# A minibinder for a Bacteroidota chorismate-binding protein

The target was a chorismate-binding protein from Bacteroidota.

Target sequence: MSENAVQLLETICLLNGKMDLLPLHQERVNHARRKLFGIKKQLNLRTYLAQQVLPATGYHKIRIVYDQGIQSFSCTPYSPRKVSTLRIVELEPFNYRFKYANRSELDKAFTYRDGCDDILMSWNSYLTDTYYGNIALHDGHKWWTPAHPLLKGVRRASLCRQEQLHPTLIRVPDLKYFKELRIINAMIPLADSVPISMDQIFLPGAALV

Starting minibinder: MKIDYGELGISKEEFELLKEHKEDLKEFAKENGLNVDIDDYLEDPDDLGVFVFVIRKLFIEKLKAQQ

Predicted starting complex, target first:
Amino acid sequence: MSENAVQLLETICLLNGKMDLLPLHQERVNHARRKLFGIKKQLNLRTYLAQQVLPATGYHKIRIVYDQGIQSFSCTPYSPRKVSTLRIVELEPFNYRFKYANRSELDKAFTYRDGCDDILMSWNSYLTDTYYGNIALHDGHKWWTPAHPLLKGVRRASLCRQEQLHPTLIRVPDLKYFKELRIINAMIPLADSVPISMDQIFLPGAALV
Amino acid sequence: MKIDYGELGISKEEFELLKEHKEDLKEFAKENGLNVDIDDYLEDPDDLGVFVFVIRKLFIEKLKAQQ
Repeated sequence: MSENAVQLLETICLLNGKMDLLPLHQERVNHARRKLFGIKKQLNLRTYLAQQVLPATGYHKIRIVYDQGIQSFSCTPYSPRKVSTLRIVELEPFNYRFKYANRSELDKAFTYRDGCDDILMSWNSYLTDTYYGNIALHDGHKWWTPAHPLLKGVRRASLCRQEQLHPTLIRVPDLKYFKELRIINAMIPLADSVPISMDQIFLPGAALV
Repeated sequence: MKIDYGELGISKEEFELLKEHKEDLKEFAKENGLNVDIDDYLEDPDDLGVFVFVIRKLFIEKLKAQQ
């Protein structure tokens, strides 16, 4: 509840030695430090990461926990988890204003998946996010994403700036107008995300088919 | 000073209405289970995603219904 004791998280994709979307991760770090701690001086991620021993090959997840400074660093091999089913969960509202290292509210929401692989959260019927990332919905022509996600992920931001993903208001009943859903995050670009069929998105209490 | 109302998804007039009713907005956010620093938001507004949209939308609707 007190933001004075908060820590934040960046999860950065390292693919064959290349850090993906680093400028957007830098923007998020700068923003969070300014808003939560009043710090305008940049904590330069590229400079910090250049001092670390990083794998030159493979698919790794870099995790940086920070507050006023960097508190921890790790780099581990990454294997994407398979998500085929989603449970719609109407949120009891909680504050996920920044990418907090404390994930307790998200973990609580995740417990409502009721046999599905992930949740698809909504608030006042407006779709937001899954536990593992933002969503992209294809209508047969374009990719759309909720205009007001729970968290503005760096992958989402990149795709929107490139006009490959279009923000719009999407409510639960609107799902019938889309042909597939994909989960996107810093580790998983849109093209590599496994499509989720619309008939694998379940309302609260519905039995899995 | 440099509020990007387009990024916030709110008009300048609506934002000023939130400021005018700040104490009621704090109470409304709490009643809806949100623990967001409203003072910080109003002094240096930023896109808070679903919070900005849903709470702001419902609160403004409530204010208009009282007219």

All structures and binding outcomes here are model predictions, not experimental measurements.

## Helix 4 and the acidic loop before it

The first variant, phenylalanine 53 to aspartate, underperformed the starting design in silico. Phe53, in the binder's helix 4, had packed against the target's Tyr126, His148 and Leu169, and the variant had no reliable pose. A small, charged side chain probably could not replace a ring on this largely nonpolar surface.

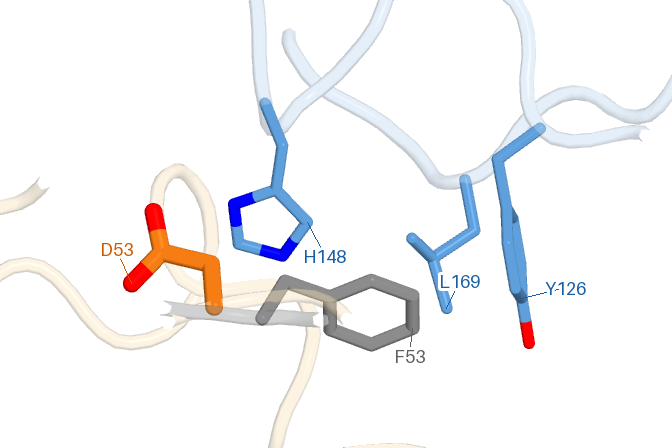
Phenylalanine 53 to aspartate, with the old side chain gray, the new one orange and the target's Tyr126, His148 and Leu169 blue. In every panel, a dashed line is a polar contact in that particular model; the text follows the consensus of the predictions, so the two can differ.

Pairing glutamate 7 to tryptophan with proline 45 to tyrosine also underperformed. Of these binder loop residues, Glu7 had only grazed the target's Lys152 and Pro45 had no stable contact. The model could not place the variant with confidence, and such sparse contacts do not explain why.

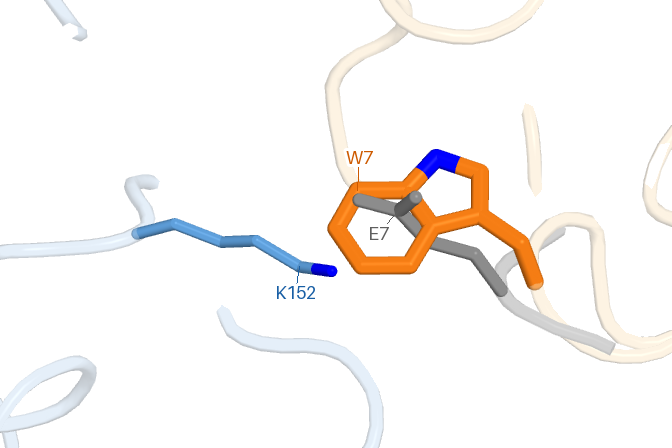
Glutamate 7 to tryptophan near the target's Lys152, overlaid on the earlier pose.

Aspartate 44 to alanine, together with valine 54 to phenylalanine, underperformed as well. The binder's loop residue Asp44 had formed salt bridges with the target's Arg34 and Lys35, while Val54 in helix 4 had rested on the target's Trp123 and Asn124. No dependable pose emerged. Lost charge pairing, added bulk or both could have been responsible.

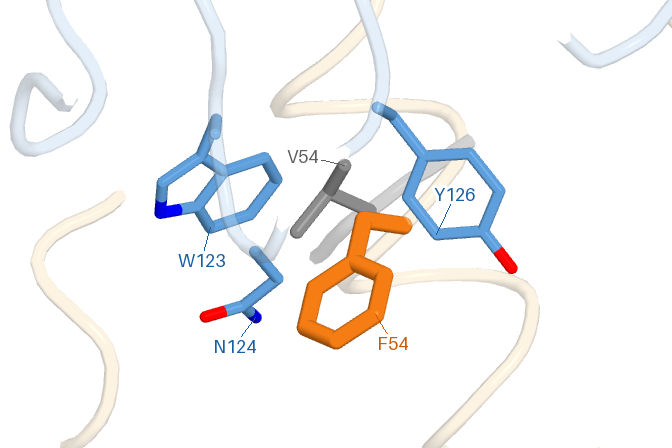
Valine 54 to phenylalanine beside the target's Trp123, Asn124 and Tyr126.

Mutating aspartate 46 to tyrosine gave another variant that underperformed. In the same binder loop, Asp46 had packed against and hydrogen-bonded to the target's His31. With tyrosine the pose was uncertain, suggesting that this site suited a short, acidic side chain.

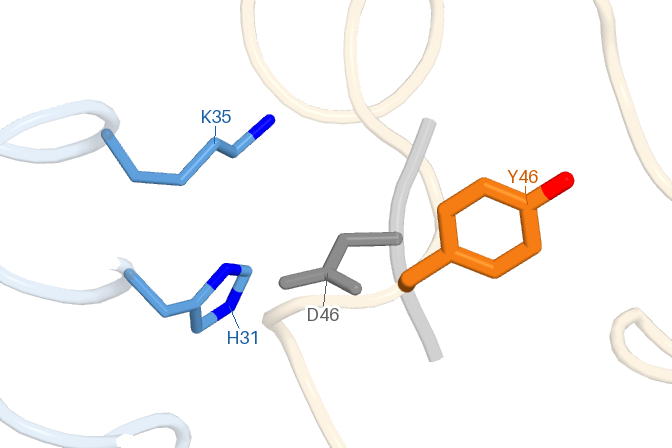
Aspartate 46 to tyrosine near the target's His31 and Lys35, overlaid on the earlier pose.

The combination of aspartate 46 to glutamine and aspartate 47 to glutamate likewise underperformed, with no convincing placement. The binder's Asp47 had lain against the target's Lys152 in a salt bridge. Glutamate kept that charge, but both mutations lengthened a side chain and glutamine removed the charge facing the target's His31. Reach may matter here alongside polarity.

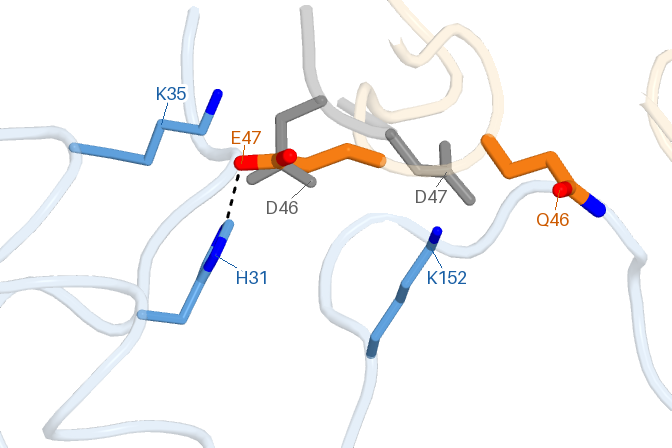
Aspartate 46 to glutamine and aspartate 47 to glutamate, with the target's His31, Lys35 and Lys152.

## Loop positions along the interface

Leucine 34 to phenylalanine performed about level with the starting design and was not kept. The binder's Leu34 had packed on the target's Pro93 and Trp123, whereas the new ring only brushed its Pro93 and Phe94. In a shifted pose, the binder's Tyr41 and Asp47 engaged the target's Arg97, and Asp46 gained a backbone hydrogen bond to its Lys152. However, the binder's Asp40 and Asp44 lost their salt bridges to the target's Lys35 and Arg34, respectively. Gains and losses seemed to cancel.

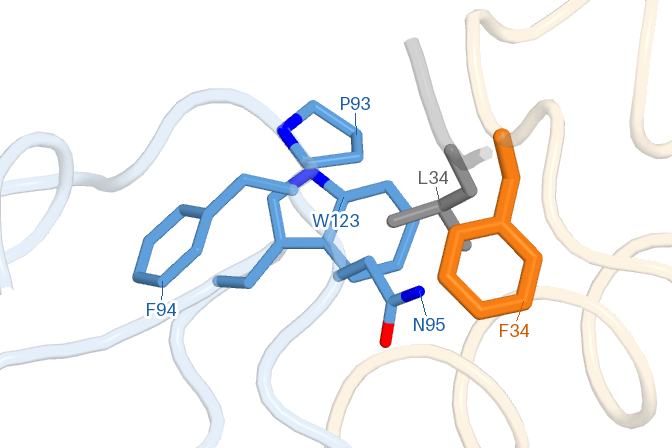
Leucine 34 to phenylalanine beside the target's Pro93, Phe94, Asn95 and Trp123.

A variant carrying lysine 22 to serine and leucine 48 to isoleucine outperformed the starting design in silico and became the current lead. Position 22, in the binder's helix 2, made no steady contact with either side chain. Loop residue Leu48 had packed on the target's Arg97, but Ile48 lay against its His148 in a shifted pose.

The binder's Tyr41 now packed on that arginine, while Pro45 gained a backbone hydrogen bond to the target's Lys152 and Asp47 hydrogen-bonded to its His31. The same Asp40 and Asp44 salt bridges were lost, as was the binder's Leu34 contact with the target's Trp123. Isoleucine, which branches close to the backbone, may have reshaped the loop, but neither mutation was tested alone.

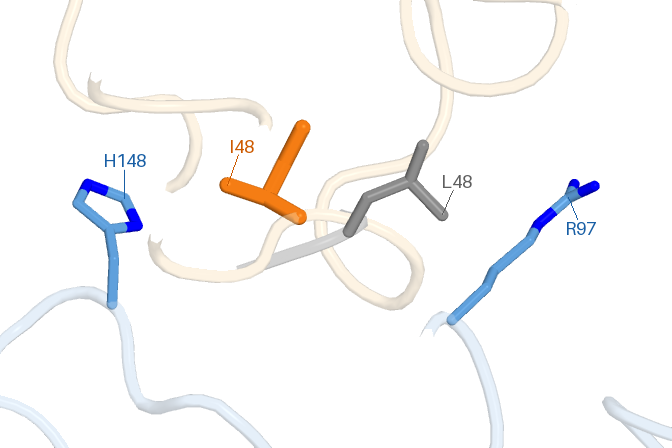
Leucine 48 to isoleucine, with the target's Arg97 and His148.

Valine 36 to glutamine plus valine 50 to threonine underperformed the current lead and left the pose unresolved. The binder's loop residue Val36 had touched the target's Asn95. Val50, in helix 4, had packed on the target's Thr128 and Leu150, with a backbone hydrogen bond to its Pro149. Threonine resembles valine in shape, but burying its hydroxyl may have been costly; the glutamine could also have contributed.

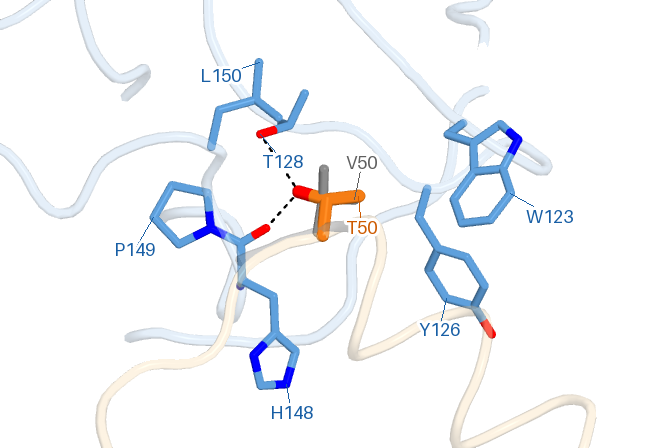
Valine 50 to threonine among target residues including Thr128, Pro149 and Leu150.

Glutamate 43 to lysine underperformed by a wide margin, yielding no trustworthy pose. This binder loop residue had no steady target contact, so direct interactions do not explain the result. Possibly the charge reversal weakened the acidic loop's attraction to a basic region of the target.

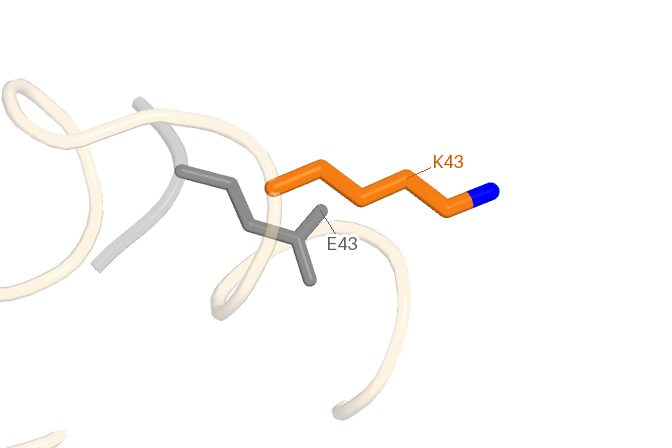
Glutamate 43 to lysine, with no target residue close enough to show.

## The aromatic contacts around helix 4

Combining tyrosine 41 to phenylalanine with valine 54 to alanine produced a variant that greatly underperformed. Tyr41, in the binder's helix 3, had lain on the target's Arg97, and Val54 on its Trp123, Asn124 and Tyr126. The variant could not be placed reliably. Alanine may have left a gap, though the missing tyrosine hydroxyl could not be ruled out.

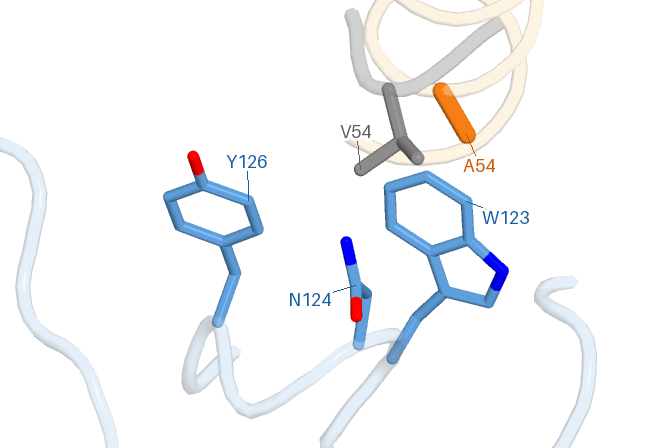
Valine 54 to alanine beside the target's Trp123, Asn124 and Tyr126.

On its own, valine 54 to phenylalanine also underperformed severely, again without a settled pose. Every variant that shrank or enlarged this binder side chain had fallen behind, consistent with a roughly valine-sized space beside the target's Trp123 and Tyr126.

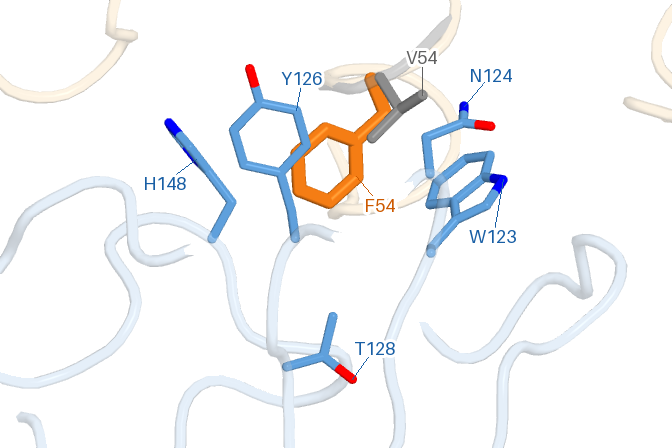
Valine 54 to phenylalanine with the target's Trp123, Asn124, Tyr126, Thr128 and His148.

Phenylalanine 53 to aspartate, now made in the current lead, underperformed heavily. The binder's ring had still been packing on the target's Tyr126, His148 and Leu169, and the pose again became uncertain without it. This patch appeared to disfavor a carboxylate in either background.

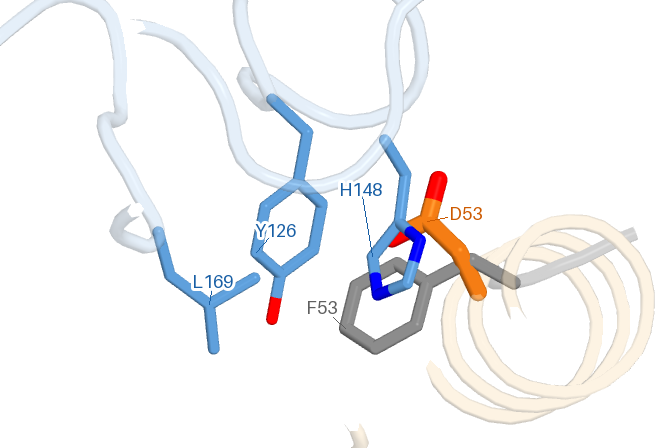
Phenylalanine 53 to aspartate near the target's Tyr126, His148 and Leu169, overlaid on the earlier pose.

Glycine 49 to leucine with phenylalanine 51 to tryptophan underperformed sharply and gave no credible pose. The binder's loop residue Gly49 had skimmed the target's His148 and Pro149. Phe51, in helix 4, had nestled among the target's Leu91, Pro93, Phe94, Trp123 and Leu150. Tryptophan may have overfilled that hydrophobic site, or leucine may have crowded the loop.

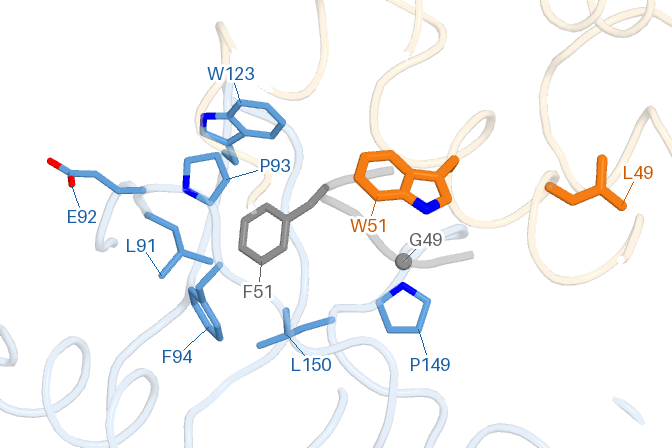
Glycine 49 to leucine and phenylalanine 51 to tryptophan, overlaid on the earlier pose near target residues including Pro93, Trp123 and Pro149.

## Positions at the periphery

Histidine 21 to asparagine roughly matched the current lead and was not carried forward. Neither side chain at this binder loop position made steady target contact, in keeping with the neutral result.

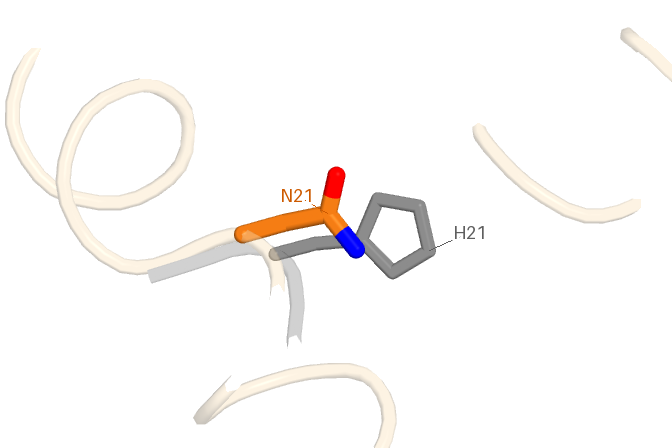
Histidine 21 to asparagine, with no target residue near enough to draw.

Arginine 56 to methionine outperformed the current lead by a large margin in silico and replaced it. This position in the binder's helix 4 had no steady target contact before or after. Elsewhere, the binder's Leu8 gained a backbone hydrogen bond to the target's His148, and Leu34 gained packing on its Phe94 and Asn95. The binder's Val36, Tyr41 and Pro45 lost their respective contacts with the target's Asn95, Arg97 and Lys152. The benefit was presumably indirect, perhaps from better packing within the binder or less positive charge facing a basic target surface.

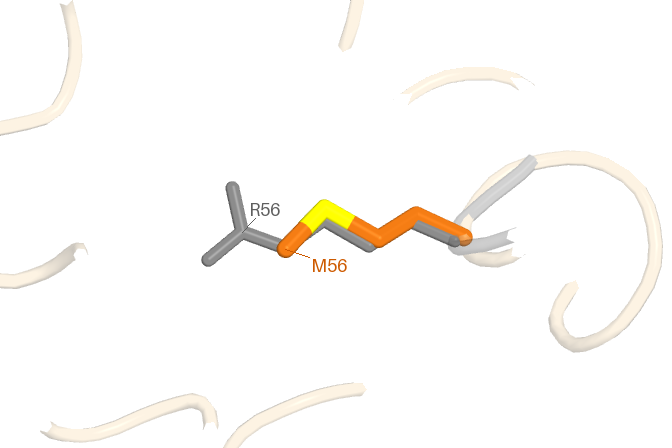
Arginine 56 to methionine, with no target residue close enough to show.

## The interface as a whole

The best design carried lysine 22 to serine, leucine 48 to isoleucine and arginine 56 to methionine. It far outperformed the starting design in silico and had a confidently predicted interface.

Final minibinder: MKIDYGELGISKEEFELLKEHSEDLKEFAKENGLNVDIDDYLEDPDDIGVFVFVIMKLFIEKLKAQQ

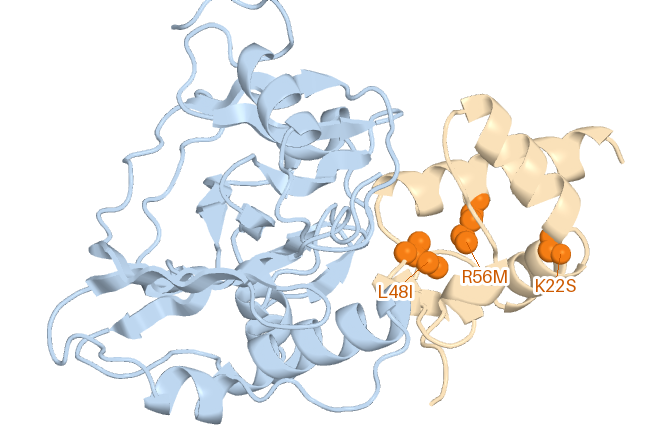
The final complex, with the target pale blue, the binder pale orange and side chains that differ from the start as orange spheres.

The predictions favored closely fitted nonpolar side chains on the binder's helix 4. Phe53 covered the target's Tyr126, His148 and Leu169, and compact Val54 fitted against its Trp123, Asn124 and Tyr126. The binder's Phe51, Ile55 and Leu34 also converged on the target's Trp123, while Ile48 and Val50 met its His148 through packing and backbone hydrogen bonds.

Alongside these, the models favored short, acidic loop residues: the binder's Asp44 paired with the target's Lys35, Asp47 engaged its His31 and Arg97, and Asp46 made a backbone hydrogen bond to its Lys152. Methionine was preferred over arginine at binder position 56.

The predictions argued against aspartate at binder position 53, phenylalanine at 54, tyrosine at 46 and lysine at 43. Paired mutations also suggested, less certainly, avoiding polarity at 50, extra bulk at 49 or 51, and a smaller side chain at 54.